Target, a cyanovirin-N domain-containing protein from leotiomyceta: MQFSTLAFMPVAALLASTAYGAECYSQGHDTNCLNRDGAYSFRQSYCGGNEWQSNGIRYYTGSNGFRGSIDGENLPSQQSCWDSTQNIIDQCIGHKNGGFYTGGGWNVNFNFCT

Starting design, an antibody Fv: VH: DVQLKQSGPGLVQPSQSLSITCTVSGFSLTDYGIHWVRQSPGKGLEWLGVILWYGREYYNAAFISRLTISKDNSKSQVFFKMNSLQANDTGIYYCGREIRLLIMDYWGQGTSVTVSS VL: DIQMTQTTSSLSASLGDRVTISCRASQDISNYLNWYQQKPDGTVKLLIYYASTLQSGVPSRFSGSGSGTDYSLTISNLEQEDIATYFCQQGYSLLVTFGGGTKLEIK

The site combines a face of the target's β-strands with the loops beside it. In the starting complex, CDR-H2 lies against the strands: heavy-chain Tyr54, Arg56 and Tyr58 converge on target Asp71, with Arg56 also reaching target Glu73 and Tyr58 resting on target Ile57. Heavy-chain Asp31 and Trp53 meet the target loop running from Tyr25 to Gln27, while CDR-H3 reaches target Asp30, Cys113 and Thr114. The light chain gathers around target Phe66 and Arg67.

Residues are numbered sequentially along each chain, not by an antibody scheme. All structures and outcomes here are computed predictions, untested by experiment.

Trial 1 pairs light-chain Tyr32→Glu with light-chain Gly91→Tyr. The variant's predicted affinity probably stays level with that of the starting design, which remains the incumbent. In CDR-L1, Tyr32 lies against target Arg67 and hydrogen-bonds to its backbone, whereas Glu32 forms a salt bridge with it. Position 91, in CDR-L3, bonds to the same arginine through its backbone, which tyrosine does as glycine did. The pose shifts, bringing heavy-chain Leu101 against target Arg67 and taking heavy-chain Arg100 off target Cys113. The new charge pair may simply offset what is given up.

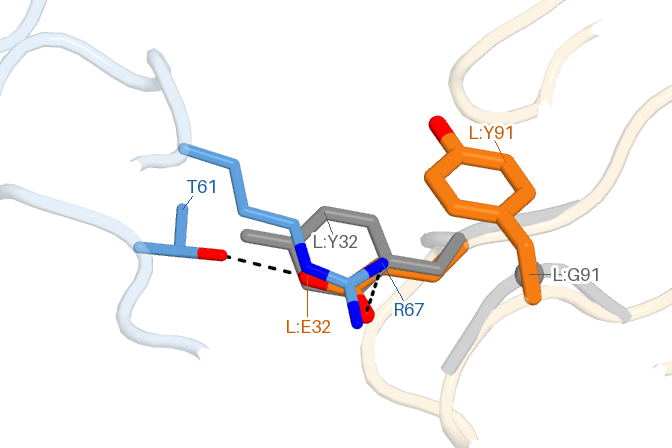
Light-chain Tyr32→Glu and Gly91→Tyr near target Thr61 and Arg67, with the old binder laid onto the new pose; old side chains are gray, new ones orange and target residues blue. Dashes in these pictures mark polar contacts in a single prediction; a bond that most other predictions lack is treated as absent in the text.

Trial 2 makes heavy-chain Thr30→Ser and Ile99→Val. As a result of these mutations, predicted affinity increases, and the variant becomes the incumbent. Each shortens a side chain by one carbon. Position 30, in CDR-H1, makes no lasting contact with the target either way. In CDR-H3, Ile99 only grazes target Gln27, and Val99 has no stable contact. Elsewhere, light-chain Leu94 settles against target Ile57. The contacts at the mutated positions do not explain the gain, and neither mutation can be credited alone.

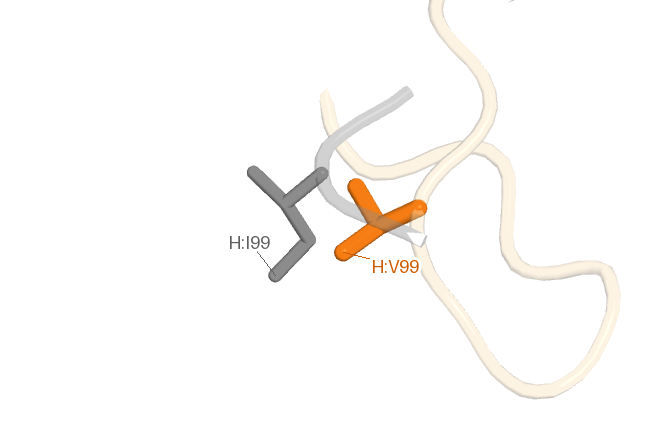
Heavy-chain Ile99→Val, with no target residue close enough to be drawn.

Trial 3 combines heavy-chain Asp31→Lys with light-chain Asn31→Lys. Modelled binding strength seems far lower than for the incumbent. Heavy-chain Asp31, in CDR-H1, hydrogen-bonds to target Ser26, lies against target Gln27 and bonds to that glutamine through its own backbone. Lysine keeps only the backbone bond, and heavy-chain Trp53 loses touch with target Asn111. Light-chain position 31, in CDR-L1, has no persistent contact before or after. The visible damage is on the heavy chain, but this pair alone cannot apportion the loss.

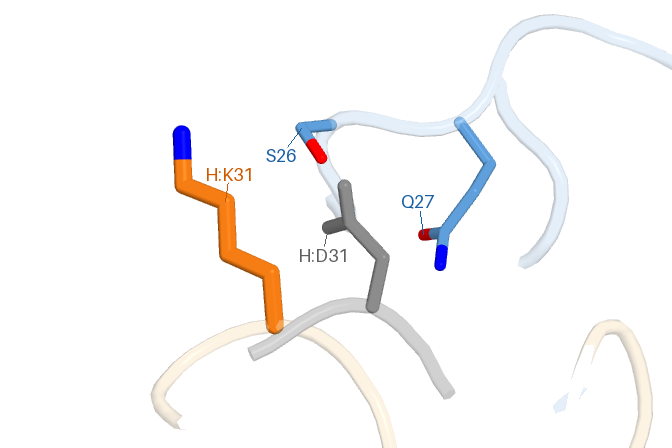
Heavy-chain Asp31→Lys beside target Ser26 and Gln27.

Trial 4 is heavy-chain Asp31→Gly. The variant's predicted affinity probably sinks far below the incumbent's. Glycine merely brushes target Gln27, and the hydrogen bonds to that residue and to target Ser26 are gone. Heavy-chain Trp53 again leaves target Asn111, and new packing of heavy-chain Tyr58 against target Asp71 does not make up the difference. Removing the side chain takes away a hydrogen-bond acceptor and may also loosen CDR-H1, since glycine allows the backbone more freedom.

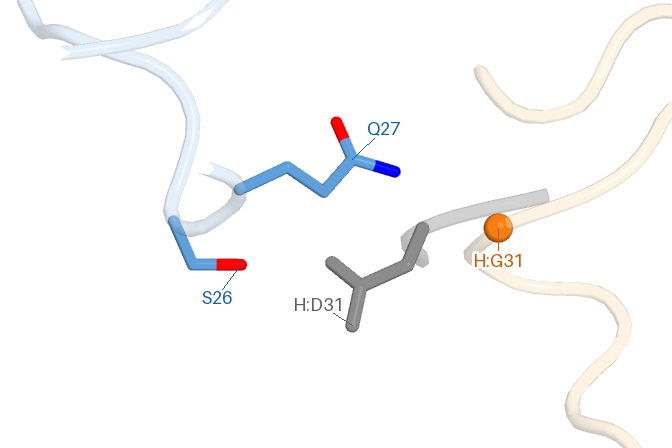
Heavy-chain Asp31→Gly beside target Ser26 and Gln27.

Trial 5 makes heavy-chain Tyr32→Ser. As a result, computed affinity decreases relative to the incumbent. Neither residue at this CDR-H1 position holds a contact with the target, yet the pose shifts. Heavy-chain Arg100 gains a salt bridge to target Asp30 but comes off target Thr114. Light-chain Tyr32 gains a bond to the backbone of target Arg67, while light-chain Leu94 leaves target Ile57. The effect looks indirect: the aromatic ring may brace the binder's own loops in a way that serine cannot.

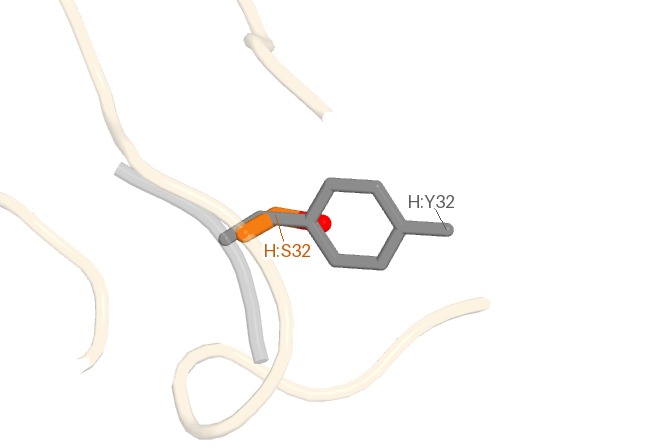
Heavy-chain Tyr32→Ser, with no target residue near enough to appear.

Trial 6 takes heavy-chain Asp31→Lys alone. Predicted binding strength seems lower than for the incumbent. Lysine lies against target Gln27 but hydrogen-bonds to neither it nor target Ser26, and heavy-chain Trp53 loses target Asn111. A long, positive side chain is apparently a poor substitute for a short acceptor here. The drop is smaller than in trial 3, which suggests that the light-chain lysine carries a cost of its own, though no contact accounts for it.

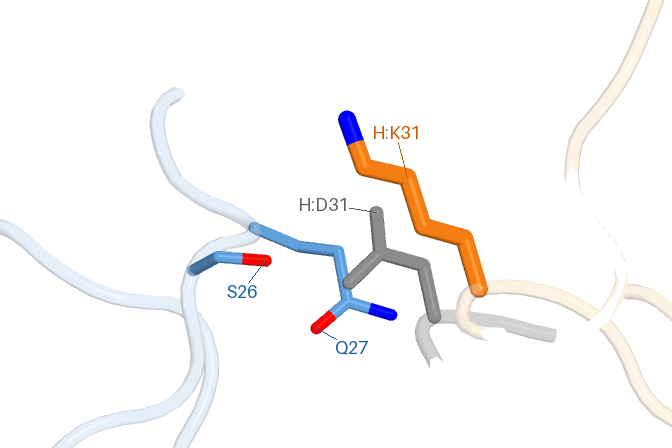
The single mutation heavy-chain Asp31→Lys, with target Ser26 and Gln27.

Trial 7 is heavy-chain Trp53→Pro. The variant's modelled affinity probably falls below the incumbent's. The tryptophan in CDR-H2 rests against target Tyr25 and Asn111, whereas proline makes no lasting contact. The likely cost is the surface that the broad indole ring covers and the compact proline ring cannot reach.

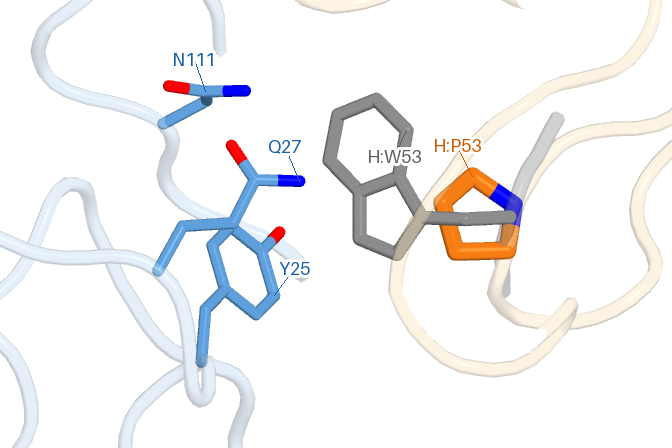
Heavy-chain Trp53→Pro with target Tyr25, Gln27 and Asn111.

Trial 8 makes heavy-chain Arg56→Leu. As a result, predicted affinity decreases sharply from the incumbent's. This CDR-H2 arginine lies along target Asp71 and Glu73, forms salt bridges with both and hydrogen-bonds to target Asn107. Leucine, uncharged and unable to donate a side-chain hydrogen bond, scarcely reaches the acids. The pose shifts, adding contacts at target Asp30, Phe66 and Arg67 while losing some packing at target Gln27 and Ile57. Those gains do not compensate, which suggests that a positive partner for the acidic patch is central to the interface.

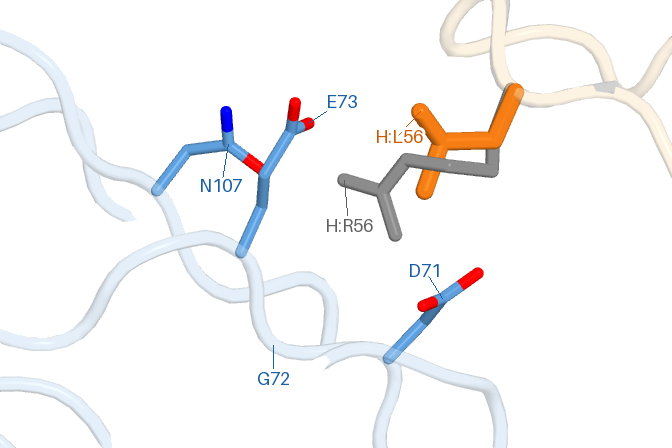
Heavy-chain Arg56→Leu with target Asp71, Gly72, Glu73 and Asn107.

Trial 9 combines heavy-chain Leu52→Phe and Leu101→Phe. Computed binding strength seems higher than for the incumbent, and both mutations are carried forward. In CDR-H2, Leu52 only skims target Asp71, while Phe52 rests on target Ile57, a good nonpolar partner for a ring. In CDR-H3, Phe101 keeps leucine's packing and backbone-to-backbone hydrogen bond with target Thr114.

Next door, heavy-chain Arg100 gains a salt bridge to target Asp30 and bonds to the backbone of target Thr31 and Asn32. Some packing is lost at target Gln27 and Asn111, and light-chain Leu94 leaves target Ile57. The new aromatic contact and the better-anchored arginine are both plausible sources of the gain, but this trial does not separate the mutations.

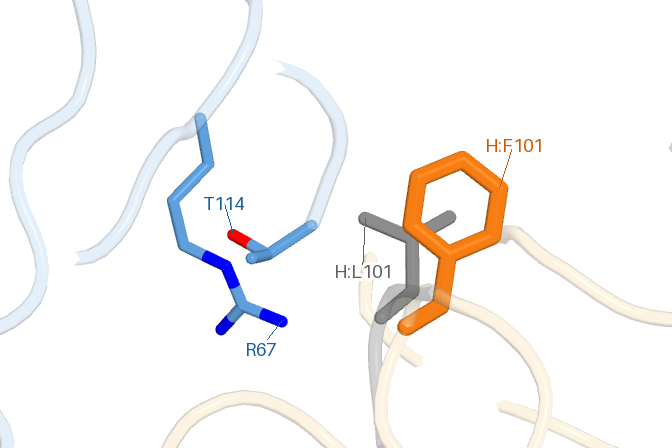
Heavy-chain Leu101→Phe with target Arg67 and Thr114.

Trial 10 pairs heavy-chain Tyr54→Leu with Tyr58→Asp. The variant's predicted affinity probably sinks far below the incumbent's. Both CDR-H2 tyrosines touch and hydrogen-bond to target Asp71. Tyr54 also covers target Asn109, while Tyr58 lies over target Gly56 and Ile57 and bonds to the latter's backbone. The variant cannot be placed reliably on the target, so its contacts are unknown. Losing both rings and their hydroxyls while bringing a negative charge near target Asp71 is a reasonable but uncertain explanation.

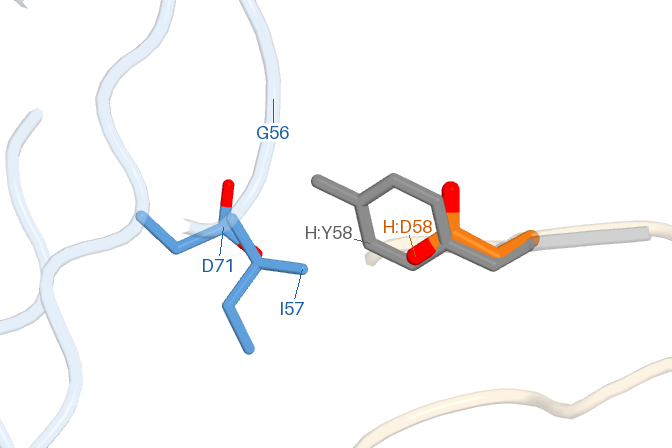
Heavy-chain Tyr58→Asp with target Gly56, Ile57 and Asp71, the variant laid onto the earlier design's pose.

Trial 11 makes heavy-chain Arg100→His. As a result, expected affinity decreases against the incumbent. Histidine keeps this CDR-H3 position against target Cys113 and Thr114, including the bond to the cysteine's backbone. At target Asp30, however, the salt bridge gives way to a hydrogen bond and packing, and the bonds to the backbone of target Thr31 and Asn32 disappear. Histidine is shorter and mostly neutral, so it probably lacks the reach and charge that suit this loop.

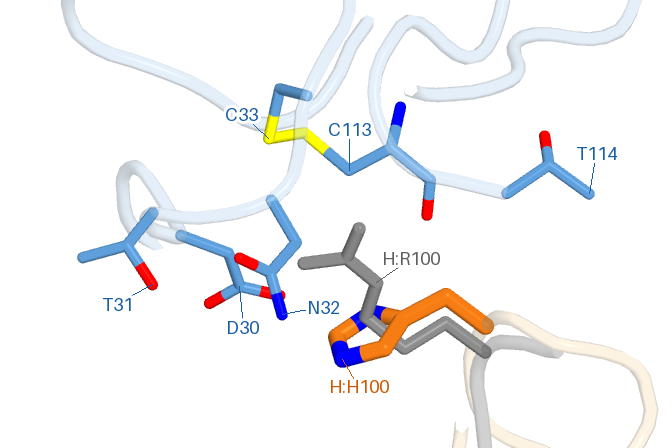
Heavy-chain Arg100→His with target Asp30 through Cys33, Cys113 and Thr114.

Trial 12 combines heavy-chain Tyr54→Arg and Arg100→Tyr. Modelled binding strength seems far lower than for the incumbent. The binder adopts a different pose. Position 54 leaves target Asp71 and Asn109 to hydrogen-bond with target Gln91, and position 100 trades its network around target Asp30 and Cys113 for packing against target Tyr25 and Gln27. Another arginine near the acidic patch might look attractive, but here it does not pair with the acids. Either mutation, or both, could drive the rearrangement.

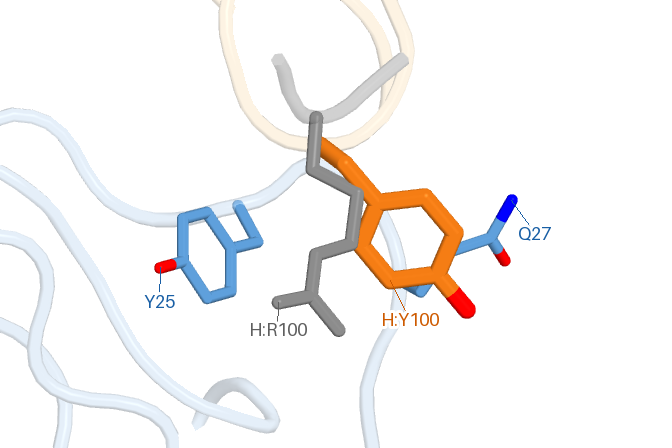
Heavy-chain Arg100→Tyr with target Tyr25 and Gln27, the old binder laid onto the new pose.

Trial 13 is heavy-chain Tyr54→Trp. The variant's computed affinity probably drops below the incumbent's. Tryptophan reproduces tyrosine's hydrogen bond to target Asp71 and its packing against target Asp71 and Asn109, but nearby heavy-chain Arg56 loses its bond to target Asn107. The larger ring may nudge its neighbour, so preserving a residue's own contacts is not always enough.

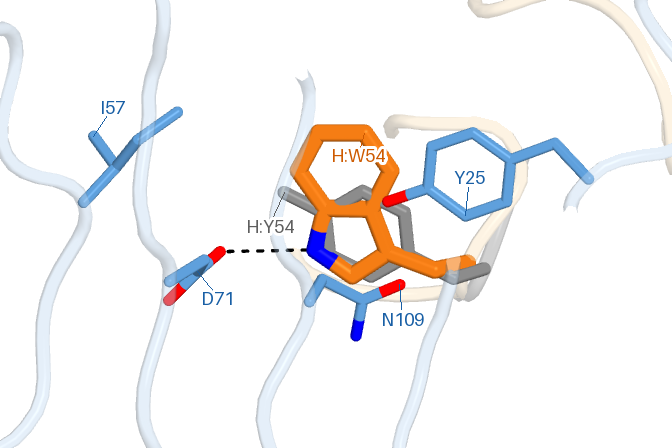
Heavy-chain Tyr54→Trp with target Tyr25, Ile57, Asp71 and Asn109.

Trial 14 makes heavy-chain Phe101→Asn. Predicted affinity holds, and the incumbent keeps Phe101. Asparagine still lies against target Thr114 and bonds to its backbone, and it adds hydrogen bonds to the side chains of target Arg67 and Thr114. Packing returns at target Gln27 and Asn111, but heavy-chain Arg100 loses its bonds to the target backbone. These changes appear to cancel. An aromatic ring therefore seems dispensable at this position.

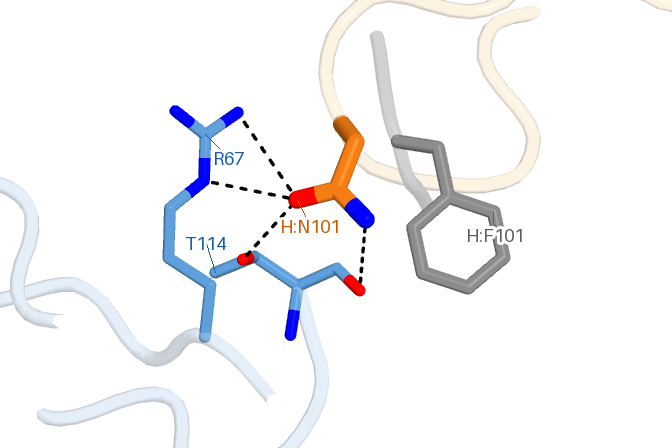
Heavy-chain Phe101→Asn with target Arg67 and Thr114.

Trial 15 is light-chain Ser93→Ala. Predicted binding strength seems higher than for the incumbent, which this variant replaces. The CDR-L3 serine only grazes target Arg67, and alanine has no stable contact. Heavy-chain Val99 comes to rest against target Gln27, while heavy-chain Phe101 loses its packing with target Thr114 and light-chain Tyr32 its bond to the backbone of target Arg67. These contacts do not clearly explain the gain.

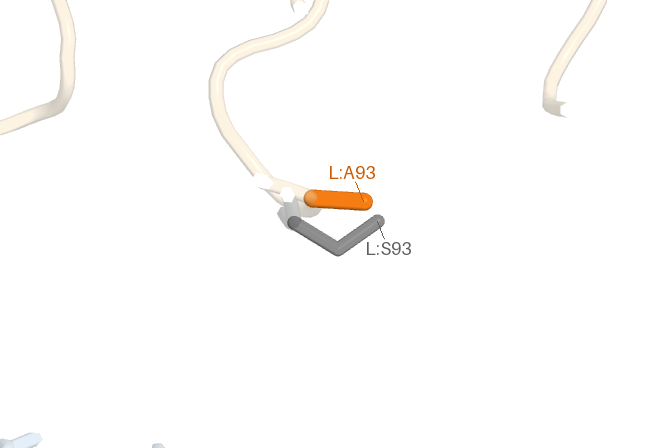
Light-chain Ser93→Ala, with no target residue close enough to be shown.

Trial 16 applies heavy-chain Asp31→Lys to the new incumbent. The variant's predicted affinity probably sinks below the incumbent's. The backbone bond to target Gln27 survives, but the bond to target Ser26 is lost and heavy-chain Val99 comes away from target Gln27. Every replacement tried at heavy-chain position 31 loses the Ser26 bond, making it the likeliest common cause.

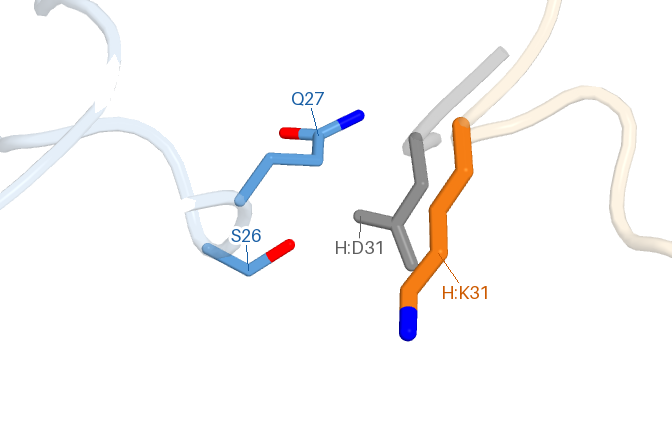
Heavy-chain Asp31→Lys next to target Ser26 and Gln27.

The best design overall comes from trial 15 and carries heavy-chain Thr30→Ser, Leu52→Phe, Ile99→Val and Leu101→Phe, plus light-chain Ser93→Ala. It is predicted to bind far better than the starting design, and its interface is modelled with confidence.

Final design: VH: DVQLKQSGPGLVQPSQSLSITCTVSGFSLSDYGIHWVRQSPGKGLEWLGVIFWYGREYYNAAFISRLTISKDNSKSQVFFKMNSLQANDTGIYYCGREVRFLIMDYWGQGTSVTVSS VL: DIQMTQTTSSLSASLGDRVTISCRASQDISNYLNWYQQKPDGTVKLLIYYASTLQSGVPSRFSGSGSGTDYSLTISNLEQEDIATYFCQQGYALLVTFGGGTKLEIK

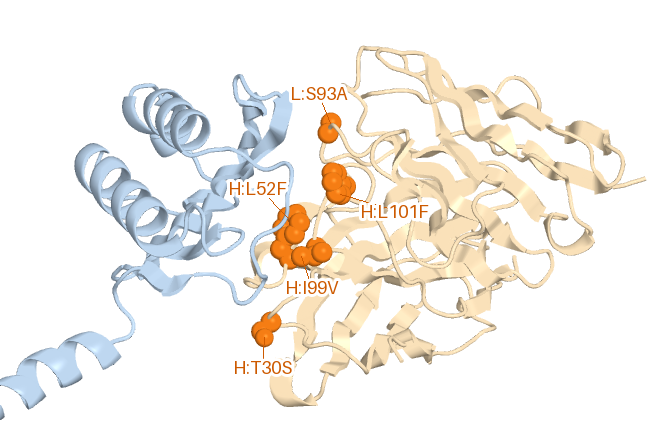
The whole final complex, with the target pale blue, the binder pale orange and the side chains that differ from the start as orange spheres.

Against this target, the predictions favor an interface carried mainly by the heavy chain. They favor arginine at heavy-chain position 56 to pair with target Asp71 and Glu73, arginine at heavy-chain 100 to reach target Asp30 and the nearby backbone, and aspartate at heavy-chain 31 to bond with target Ser26. Around these charges they favor an aromatic CDR-H2: Trp53 against target Tyr25, and Tyr54 and Tyr58 offering hydroxyls to target Asp71. Heavy-chain Phe52 against target Ile57 fits this pattern, though it and Tyr58 are tested only in paired mutations.

There is more latitude at heavy-chain 101, where asparagine does about as well as phenylalanine, and in the light-chain residues around target Arg67. Slightly smaller side chains at the margins are favored, namely light-chain Ala93 and, together, heavy-chain Ser30 and Val99. The predictions argue against stripping the charge from either key arginine, putting lysine or glycine at heavy-chain 31, enlarging heavy-chain Tyr54 to tryptophan, or removing the rings of CDR-H2. They also favor keeping heavy-chain Tyr32, even though it makes no lasting contact with the target.